The target was a bacterial DUF4162 domain-containing protein.

Target sequence: MDEADRCSRVGLMYQGQMLLQETPKNIRDLVPGDMIEIVPDDRLAAEKVLEDIPGVIEIQNYGERLHVIVDSGNQRIKKIKKSLRKNGLKIQDINITSPKMEEAFIHLIQDKIKGSSSELPGEEDKSGS

Starting antibody Fv, numbered sequentially along each chain: VH: QVQLQESGPGLVAPSQSLSITCTVSGFPLEDYLLNWVRQPPGKGLEWLGMIDLDSNTYYNSALKSRLSISKDNSKSQVFLKMNSLHTDDTARYYCARLYGGYLLYWGQGTTLTVSS VL: DIVLTQSPASLSASVGETVTITCRASGNIGFRLAWYQQKQGKSPQLLVYSALLLADGVPSRFSGSGSGTQYSLKINSLQPEDFGSYYCQHKDKDIFTFGGGTKLEIK

Co-folded model of the target and the binder:
Amino acid sequence: MDEADRCSRVGLMYQGQMLLQETPKNIRDLVPGDMIEIVPDDRLAAEKVLEDIPGVIEIQNYGERLHVIVDSGNQRIKKIKKSLRKNGLKIQDINITSPKMEEAFIHLIQDKIKGSSSELPGEEDKSGS
Amino acid sequence: QVQLQESGPGLVAPSQSLSITCTVSGFPLEDYLLNWVRQPPGKGLEWLGMIDLDSNTYYNSALKSRLSISKDNSKSQVFLKMNSLHTDDTARYYCARLYGGYLLYWGQGTTLTVSS
Amino acid sequence: DIVLTQSPASLSASVGETVTITCRASGNIGFRLAWYQQKQGKSPQLLVYSALLLADGVPSRFSGSGSGTQYSLKINSLQPEDFGSYYCQHKDKDIFTFGGGTKLEIK
């Protein structure tokens, strides 16, 4: 099993720099909290409502779906349903799920961008060469 | 601006009960999960418990027979009660707000001394 | 339940040195580990989350590493304000666990 896990490792690259090389399982653990997958009737309107909901860490758009990273899925799912419905939005599907590699990559990149005021990912490597 | 402030009796005799209050401001209490953590003098952090949005409670298994956490959303207050106090319960008691599986916002803590 | 074991329990170092503190988990917890700094007389502050990522406002001289069961916090170019205690933490569903702590004293 360790050999298969090694063969399954993937690299995250950003601006020509290797940020991380890990298994998909471990990469998904980088996402703080839980993910809620929502299929609303109006994705853009839902996104605006969700931005103001307590405990929402990050919202990612996937076509008709929203992937909402929250501090706790079991605690937030009721509030999310209530807020969307209060704003006249219908929910075709909503469930708590595990983040996937793409969500983890987006979160890691967004964290690096927010932290860029202190250091850019590529600058340290160039100075060391 | 998120603020948490603990208040309590300061000094309590053994076998008595403790009640500590965490008063929060800068956010609606009803929308967040609150945790209690203590620290005996010169020792490490010990998680005590958490209260969720629906007032369900979760406790450190070693202490849960003596602990009770509750809240009053209208007063922005969370309460920690502990029965049958020992001198080993002497500690600084903190409340903290959950963020993404971690405790980002902490109160300044209040000291409880259990002494005969 | 996961147990977190920190080492060393205490450490003395001079300003400008690089120090490393470790945290070992009793089972595989992936990247679901945080580091907290507690300066003397102050409340704990989140320093690193998800084992690797710096909390907002944390100086770049701090770095977290590790996964699975072995984790490290590294402090480059130690400053006088870095003395205090450091704790690792894991959350499993609704239960939190702290490591025993590492006390860092500046010579």

All structures and binding outcomes described here were predicted by computation, and none was measured.

## Design 1: heavy D52E and light Y49F

Together, heavy D52E and light Y49F were predicted to weaken binding, and the starting Fv remained the reference. Heavy D52 had hydrogen-bonded to target Q75, and framework residue light Y49 to target D111. Glutamate lengthens the first side chain and phenylalanine removes the hydroxyl from the second, so either could have disrupted a bond. The complex could not be modelled reliably enough to tell.

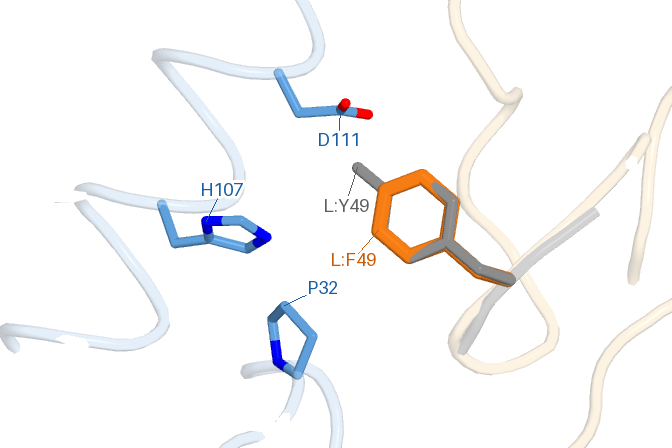
Light Y49F near target P32, H107 and D111, with the old side chain gray, the new one orange and target residues blue. These views use one predicted model apiece and draw its polar contacts as dashes; some don't hold up in repeat predictions, and the text doesn't count them.

## Design 2: heavy L33M and G101K

With heavy L33M and G101K, the modelled interaction got stronger, and this design became the reference. In CDR-H1, methionine lay against target Q75 as leucine had. In CDR-H3, where glycine had made no lasting contact, heavy K101 formed a backbone-to-backbone hydrogen bond with target P32. That bond may have helped secure the loop, although neither change was tested alone.

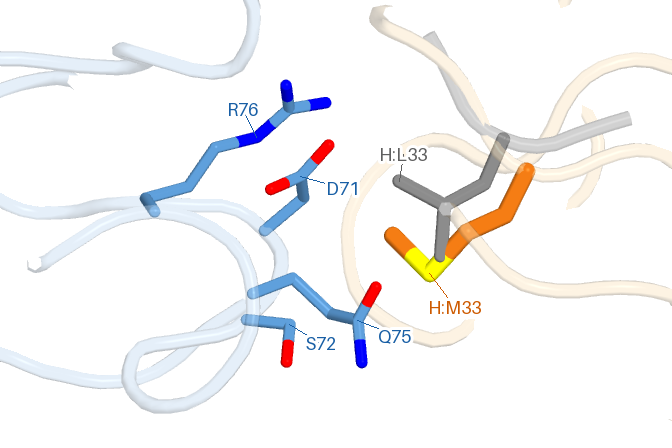
Heavy L33M with target D71, S72, Q75 and R76.

## Design 3: light D56R

Light D56R was superior by the score and was carried forward. This CDR-L2 change gave up a salt bridge with target K114, and the arginine only grazed target K114 and L120, so the local contacts did not explain the gain. Elsewhere, heavy M33 reached target D71 and heavy K101 settled against target G33.

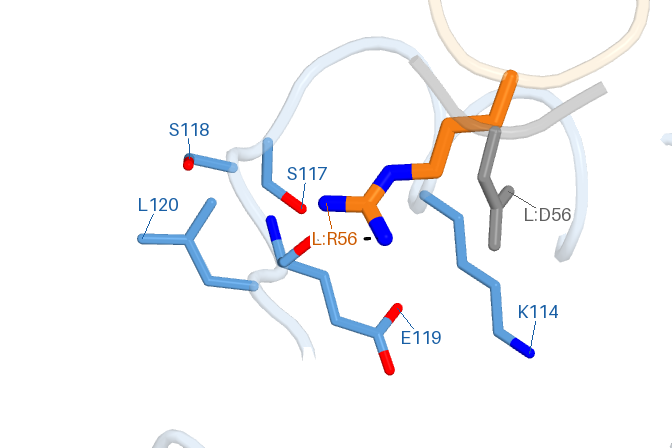
Light D56R beside target K114 and S117 to L120.

## Design 4: heavy Y99W

Heavy Y99W was predicted to strengthen binding and joined the reference. Tyrosine at this CDR-H3 position had rested on target I57, whereas tryptophan covered both I57 and P32. The larger ring probably buried more of this nonpolar surface, outweighing the contacts lost between heavy M33 and target Q75 and between light L53 and target L108.

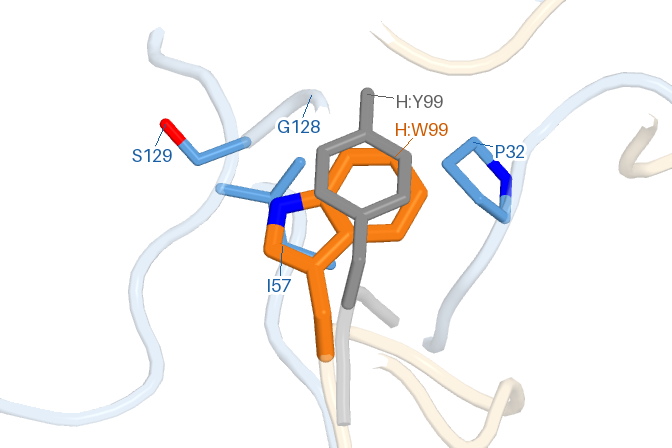
Heavy Y99W with target P32, I57, G128 and S129.

## Design 5: heavy L104I and light G30A

The pairing of heavy L104I with light G30A was inferior by the score and was dropped. Heavy I104 found a new contact with target P121. In CDR-L1, light A30 pressed against target D29, which glycine had only brushed, while the binding pose moved and light F31 lost its packing against D29. The added methyl may have crowded this helix, but its effect was not isolated.

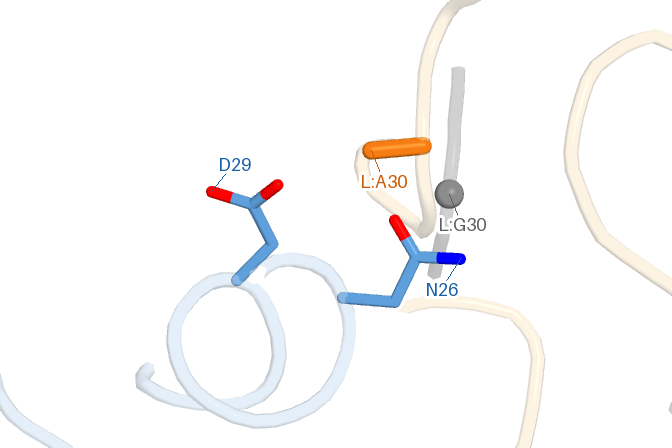
Light G30A next to target N26 and D29.

## Design 6: light F31R and S50R

The modelled interaction became much weaker with light F31R and S50R, and neither was kept. Light F31 had spread across target L20, E22, N26, I27, D29 and L30. Arginine made a salt bridge with E22 but otherwise touched only N26. In CDR-L2, light R50 hydrogen-bonded to the backbone of target D29 and V31 in place of L30.

The Fv also shifted, separating heavy K101 and Y102 from target P32. The new polar bonds apparently could not compensate for the lost packing and the displacement of CDR-H3.

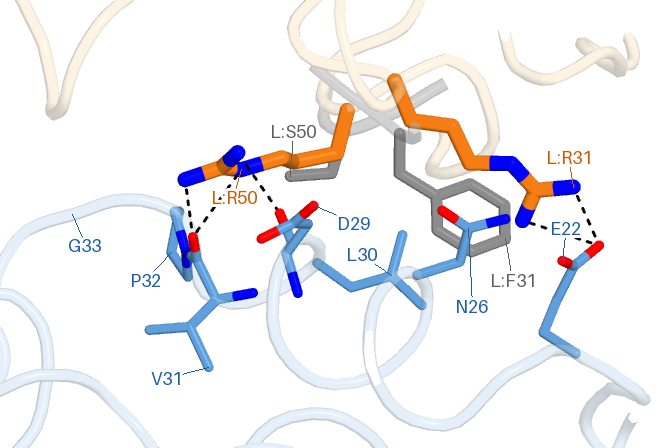
Light F31R and S50R with target E22, N26 and D29 to G33.

## Design 7: light L54V

Light L54V left predicted binding essentially unchanged and was not adopted. Both leucine and valine made only glancing contact with target D111, suggesting that this CDR-L2 side chain contributed little. Added packing between heavy K101 and target P32 brought no clear benefit.

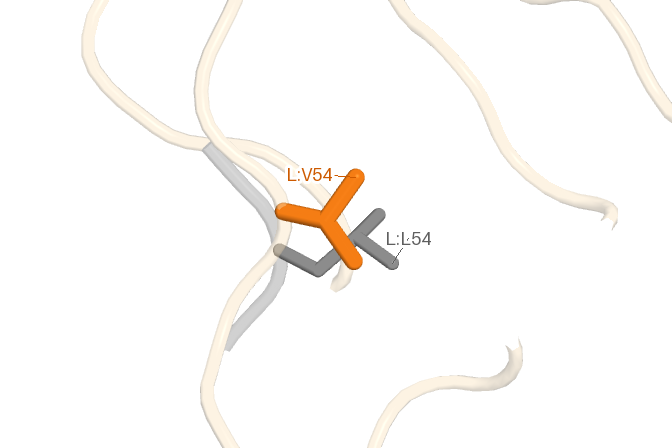
Light L54V, with no target residue close enough to draw.

## Design 8: light R56D

The reversal light R56D was level with the reference by the score, so arginine stayed. Light R56 had sat near the like-charged target K114, but the pose shifted and aspartate did not recover its earlier salt bridge. The advantage seen in design 3 therefore seemed to depend on context rather than on a particular charge.

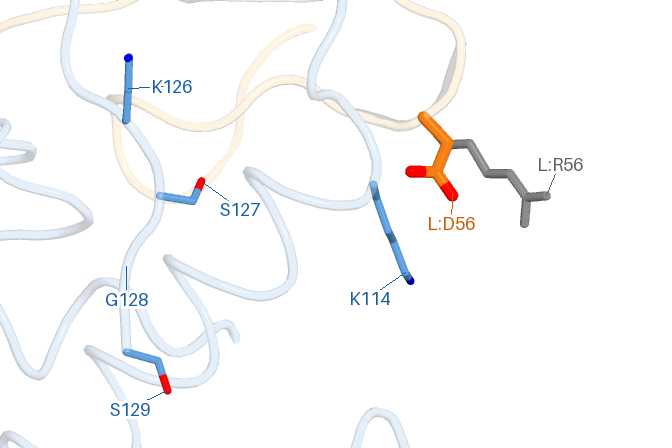
Light R56D with target K114 and K126 to S129.

## Design 9: heavy W99Y and light R32Y

Heavy W99Y with light R32Y was predicted to weaken binding greatly, and the reference stood. No dependable binding arrangement emerged. Heavy W99 had covered target P32 and I57, and light R32 in CDR-L1 had formed a salt bridge with target D29, which tyrosine cannot do. Earlier designs had tolerated heavy Y99, so suspicion fell on the lost salt bridge, although both changes may have contributed.

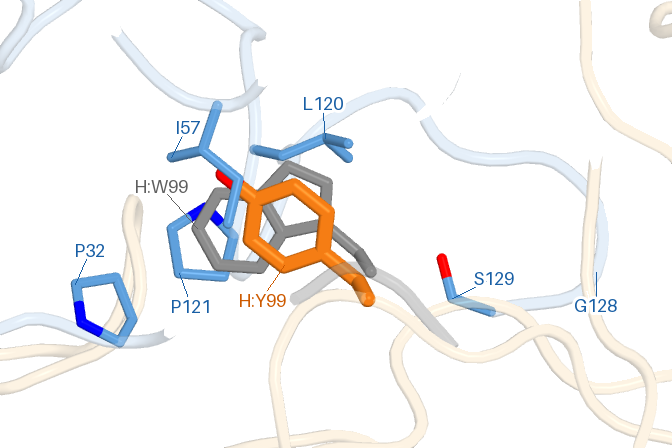
Heavy W99Y with target P32, I57, L120, P121, G128 and S129.

## Design 10: light D94N

The modelled interaction held steady with light D94N, which was set aside. Neither residue at this CDR-L3 position engaged the target consistently, which probably explains why removing the charge mattered so little.

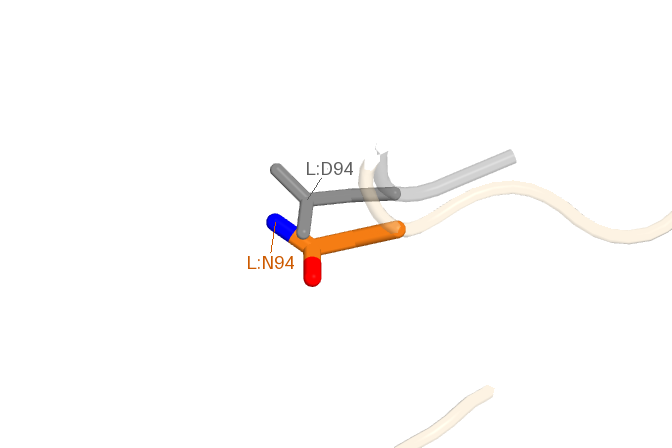
Light D94N, with no target residue near enough to show.

## Design 11: heavy K101E

Heavy K101E was far inferior by the score, and lysine was retained. In the reference, heavy K101 formed a salt bridge with target D34, on a strand just beyond the P32 loop. Glutamate preserved the backbone bond to target P32 and the packing against G33, but placed a negative charge beside D34. With those other contacts intact, the switch from attraction to repulsion was the likely cause.

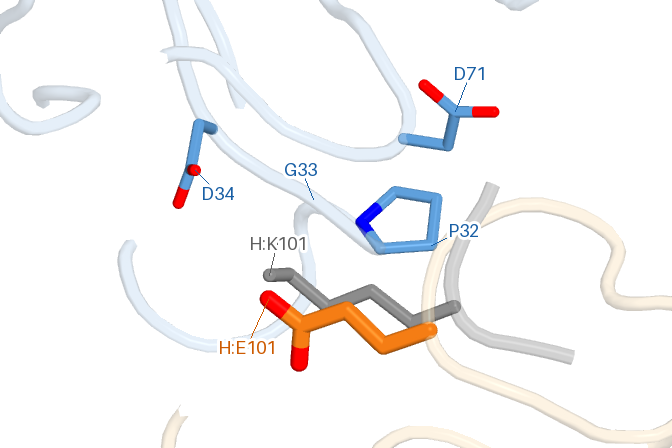
Heavy K101E with target P32, G33, D34 and D71.

## Design 12: heavy D54Y and light F31L

Combining heavy D54Y and light F31L was predicted to strengthen binding, giving a new reference. In CDR-H2, heavy D54 had started in a salt bridge with target K78 but by now only skimmed Q75. Tyrosine lay against Q75 and hydrogen-bonded to its backbone, while heavy M33 and L53 gained packing against target Q75 and R76, respectively.

Light L31 no longer reached target L20 or I27, but kept the contacts with E22, N26, D29 and L30, including the backbone bond to D29. Light S50 also bonded to the D29 backbone, although light L52 left target L30. A closer fit at either helix could have accounted for the gain.

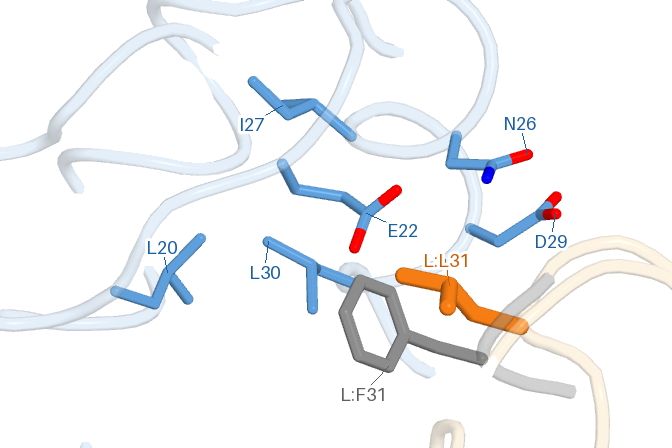
Light F31L with target L20, E22, N26, I27, D29 and L30.

## Design 13: light A55I

Light A55I made no clear difference to predicted binding and was not kept. Unlike alanine, isoleucine at this CDR-L2 position reached target P121, as did heavy W99, L104 and Y105. P121 lies in the target's polar, probably flexible tail, where new contacts may barely repay the cost of ordering the chain.

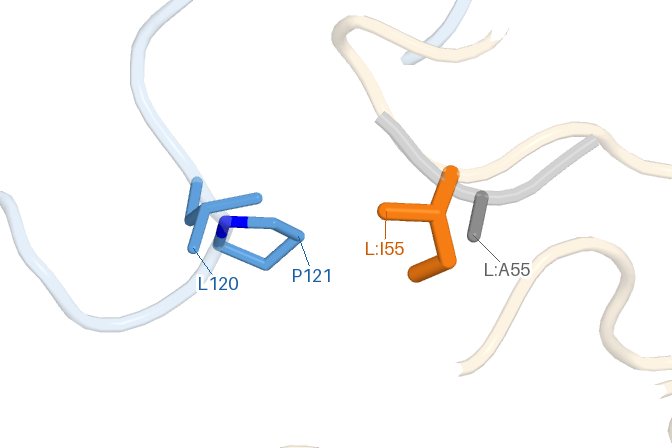
Light A55I beside target L120 and P121.

## Design 14: heavy S55D

By the score, heavy S55D roughly matched the reference, which stayed in place. Neither side chain made a persistent target contact from this CDR-H2 position, so the added charge apparently had no partner.

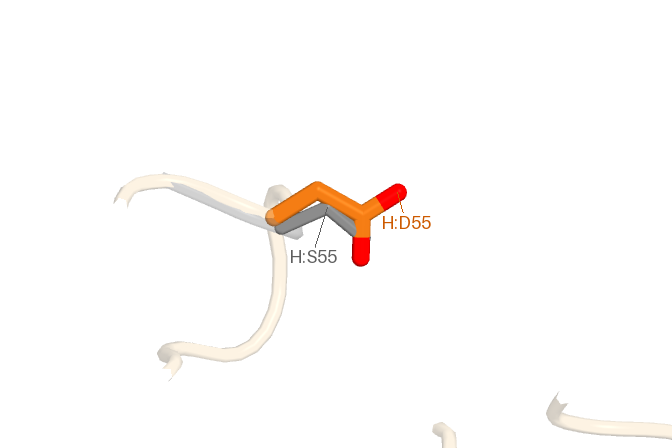
Heavy S55D, with no target residue within drawing range.

## Design 15: light S50N

Light S50N made the modelled interaction much weaker and was discarded. Serine had hydrogen-bonded to the backbone of target D29 and L30, whereas asparagine kept only the bond to L30. Light L31 also lost hold of target E22 and D29, and a new bond from heavy K101 to the target D71 backbone did not compensate. As with arginine in design 6, a larger side chain seemed to disturb the close fit around this helix.

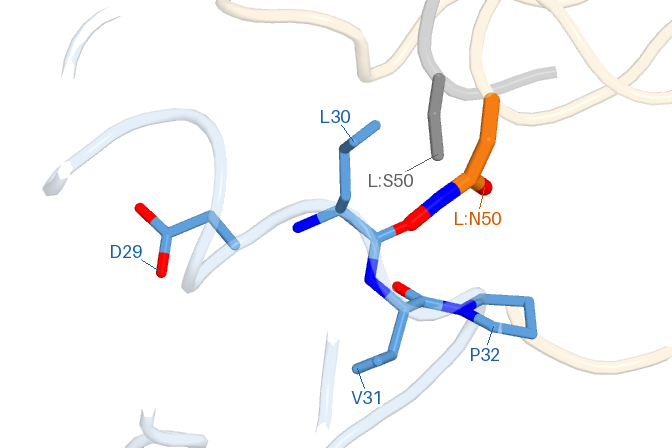
Light S50N with target D29, L30, V31 and P32.

## Design 16: heavy S55D and light A55I

Applied together, heavy S55D and light A55I left predicted binding about where it was, and the reference was unchanged. Heavy D55 again found no partner, while light I55 and heavy L104 met target P121. The changes appeared as neutral in combination as they had separately.

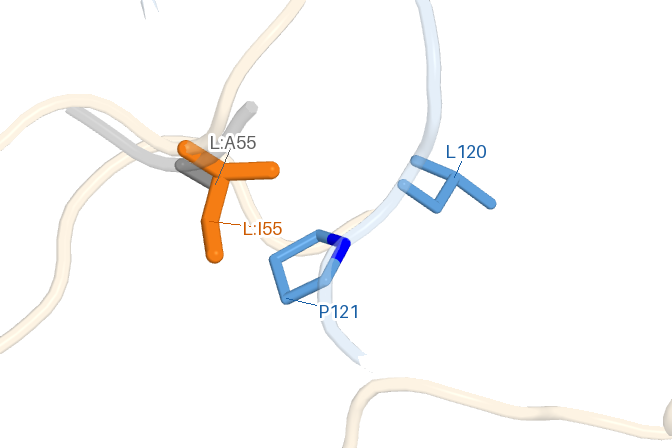
Light A55I near target L120 and P121.

## Design 17: heavy P28L

Heavy P28L had no appreciable effect on the modelled interaction and was not carried forward. Neither proline nor leucine at this CDR-H1 position stayed in contact with the target, so the extra nonpolar surface probably went unused.

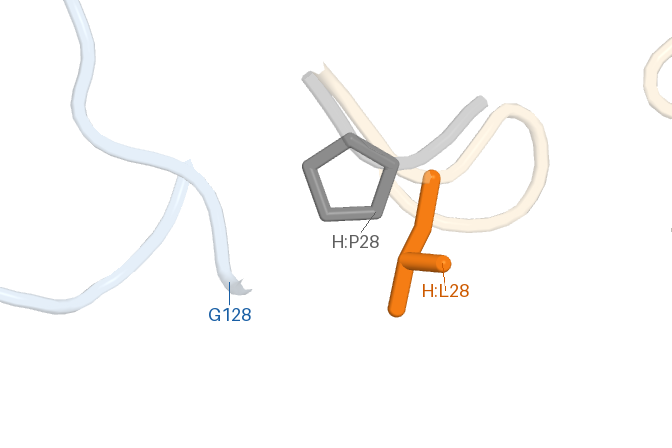
Heavy P28L with target G128.

## The final design and the target's preferences

Design 12 was the best overall and was predicted to bind far more strongly than the starting Fv, with a confidently modelled interface. It carried heavy L33M, D54Y, Y99W and G101K, together with light F31L and D56R.

Final sequence: VH: QVQLQESGPGLVAPSQSLSITCTVSGFPLEDYMLNWVRQPPGKGLEWLGMIDLYSNTYYNSALKSRLSISKDNSKSQVFLKMNSLHTDDTARYYCARLWGKYLLYWGQGTTLTVSS VL: DIVLTQSPASLSASVGETVTITCRASGNIGLRLAWYQQKQGKSPQLLVYSALLLARGVPSRFSGSGSGTQYSLKINSLQPEDFGSYYCQHKDKDIFTFGGGTKLEIK

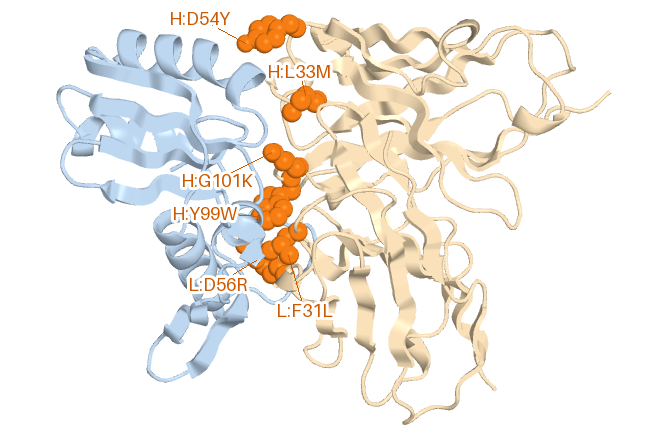
The final complex, with the target pale blue, the binder pale orange and side chains differing from the start as orange spheres.

Around target P32, the predictions favored a large aromatic at heavy 99 to span P32 and I57, and a positive charge at heavy 101 facing D34. Heavy Y102 and light Y49 also lay against P32, with the Y49 hydroxyl bonding to target H107 and D111.

At the target helix bearing D29 and L30, they favored a small hydrogen-bonding serine at light 50, a nonpolar residue at light 31 and, less certainly, arginine at light 32 to pair with D29. The Q75 helix was held by packing from heavy M33, L53 and Y54, hydrogen bonds from heavy D52, L53 and Y54, and a salt bridge from heavy D31 to target K79. Heavy D31 and Y32 also rested on target P54.

The predictions argued most clearly against an acid at heavy 101 and a larger side chain at light 50. Paired changes also cautioned against altering heavy D52, light Y49 or light G30, or placing arginine at light 31. Changes outside the interface and extra contacts with target P121 offered no predicted gain.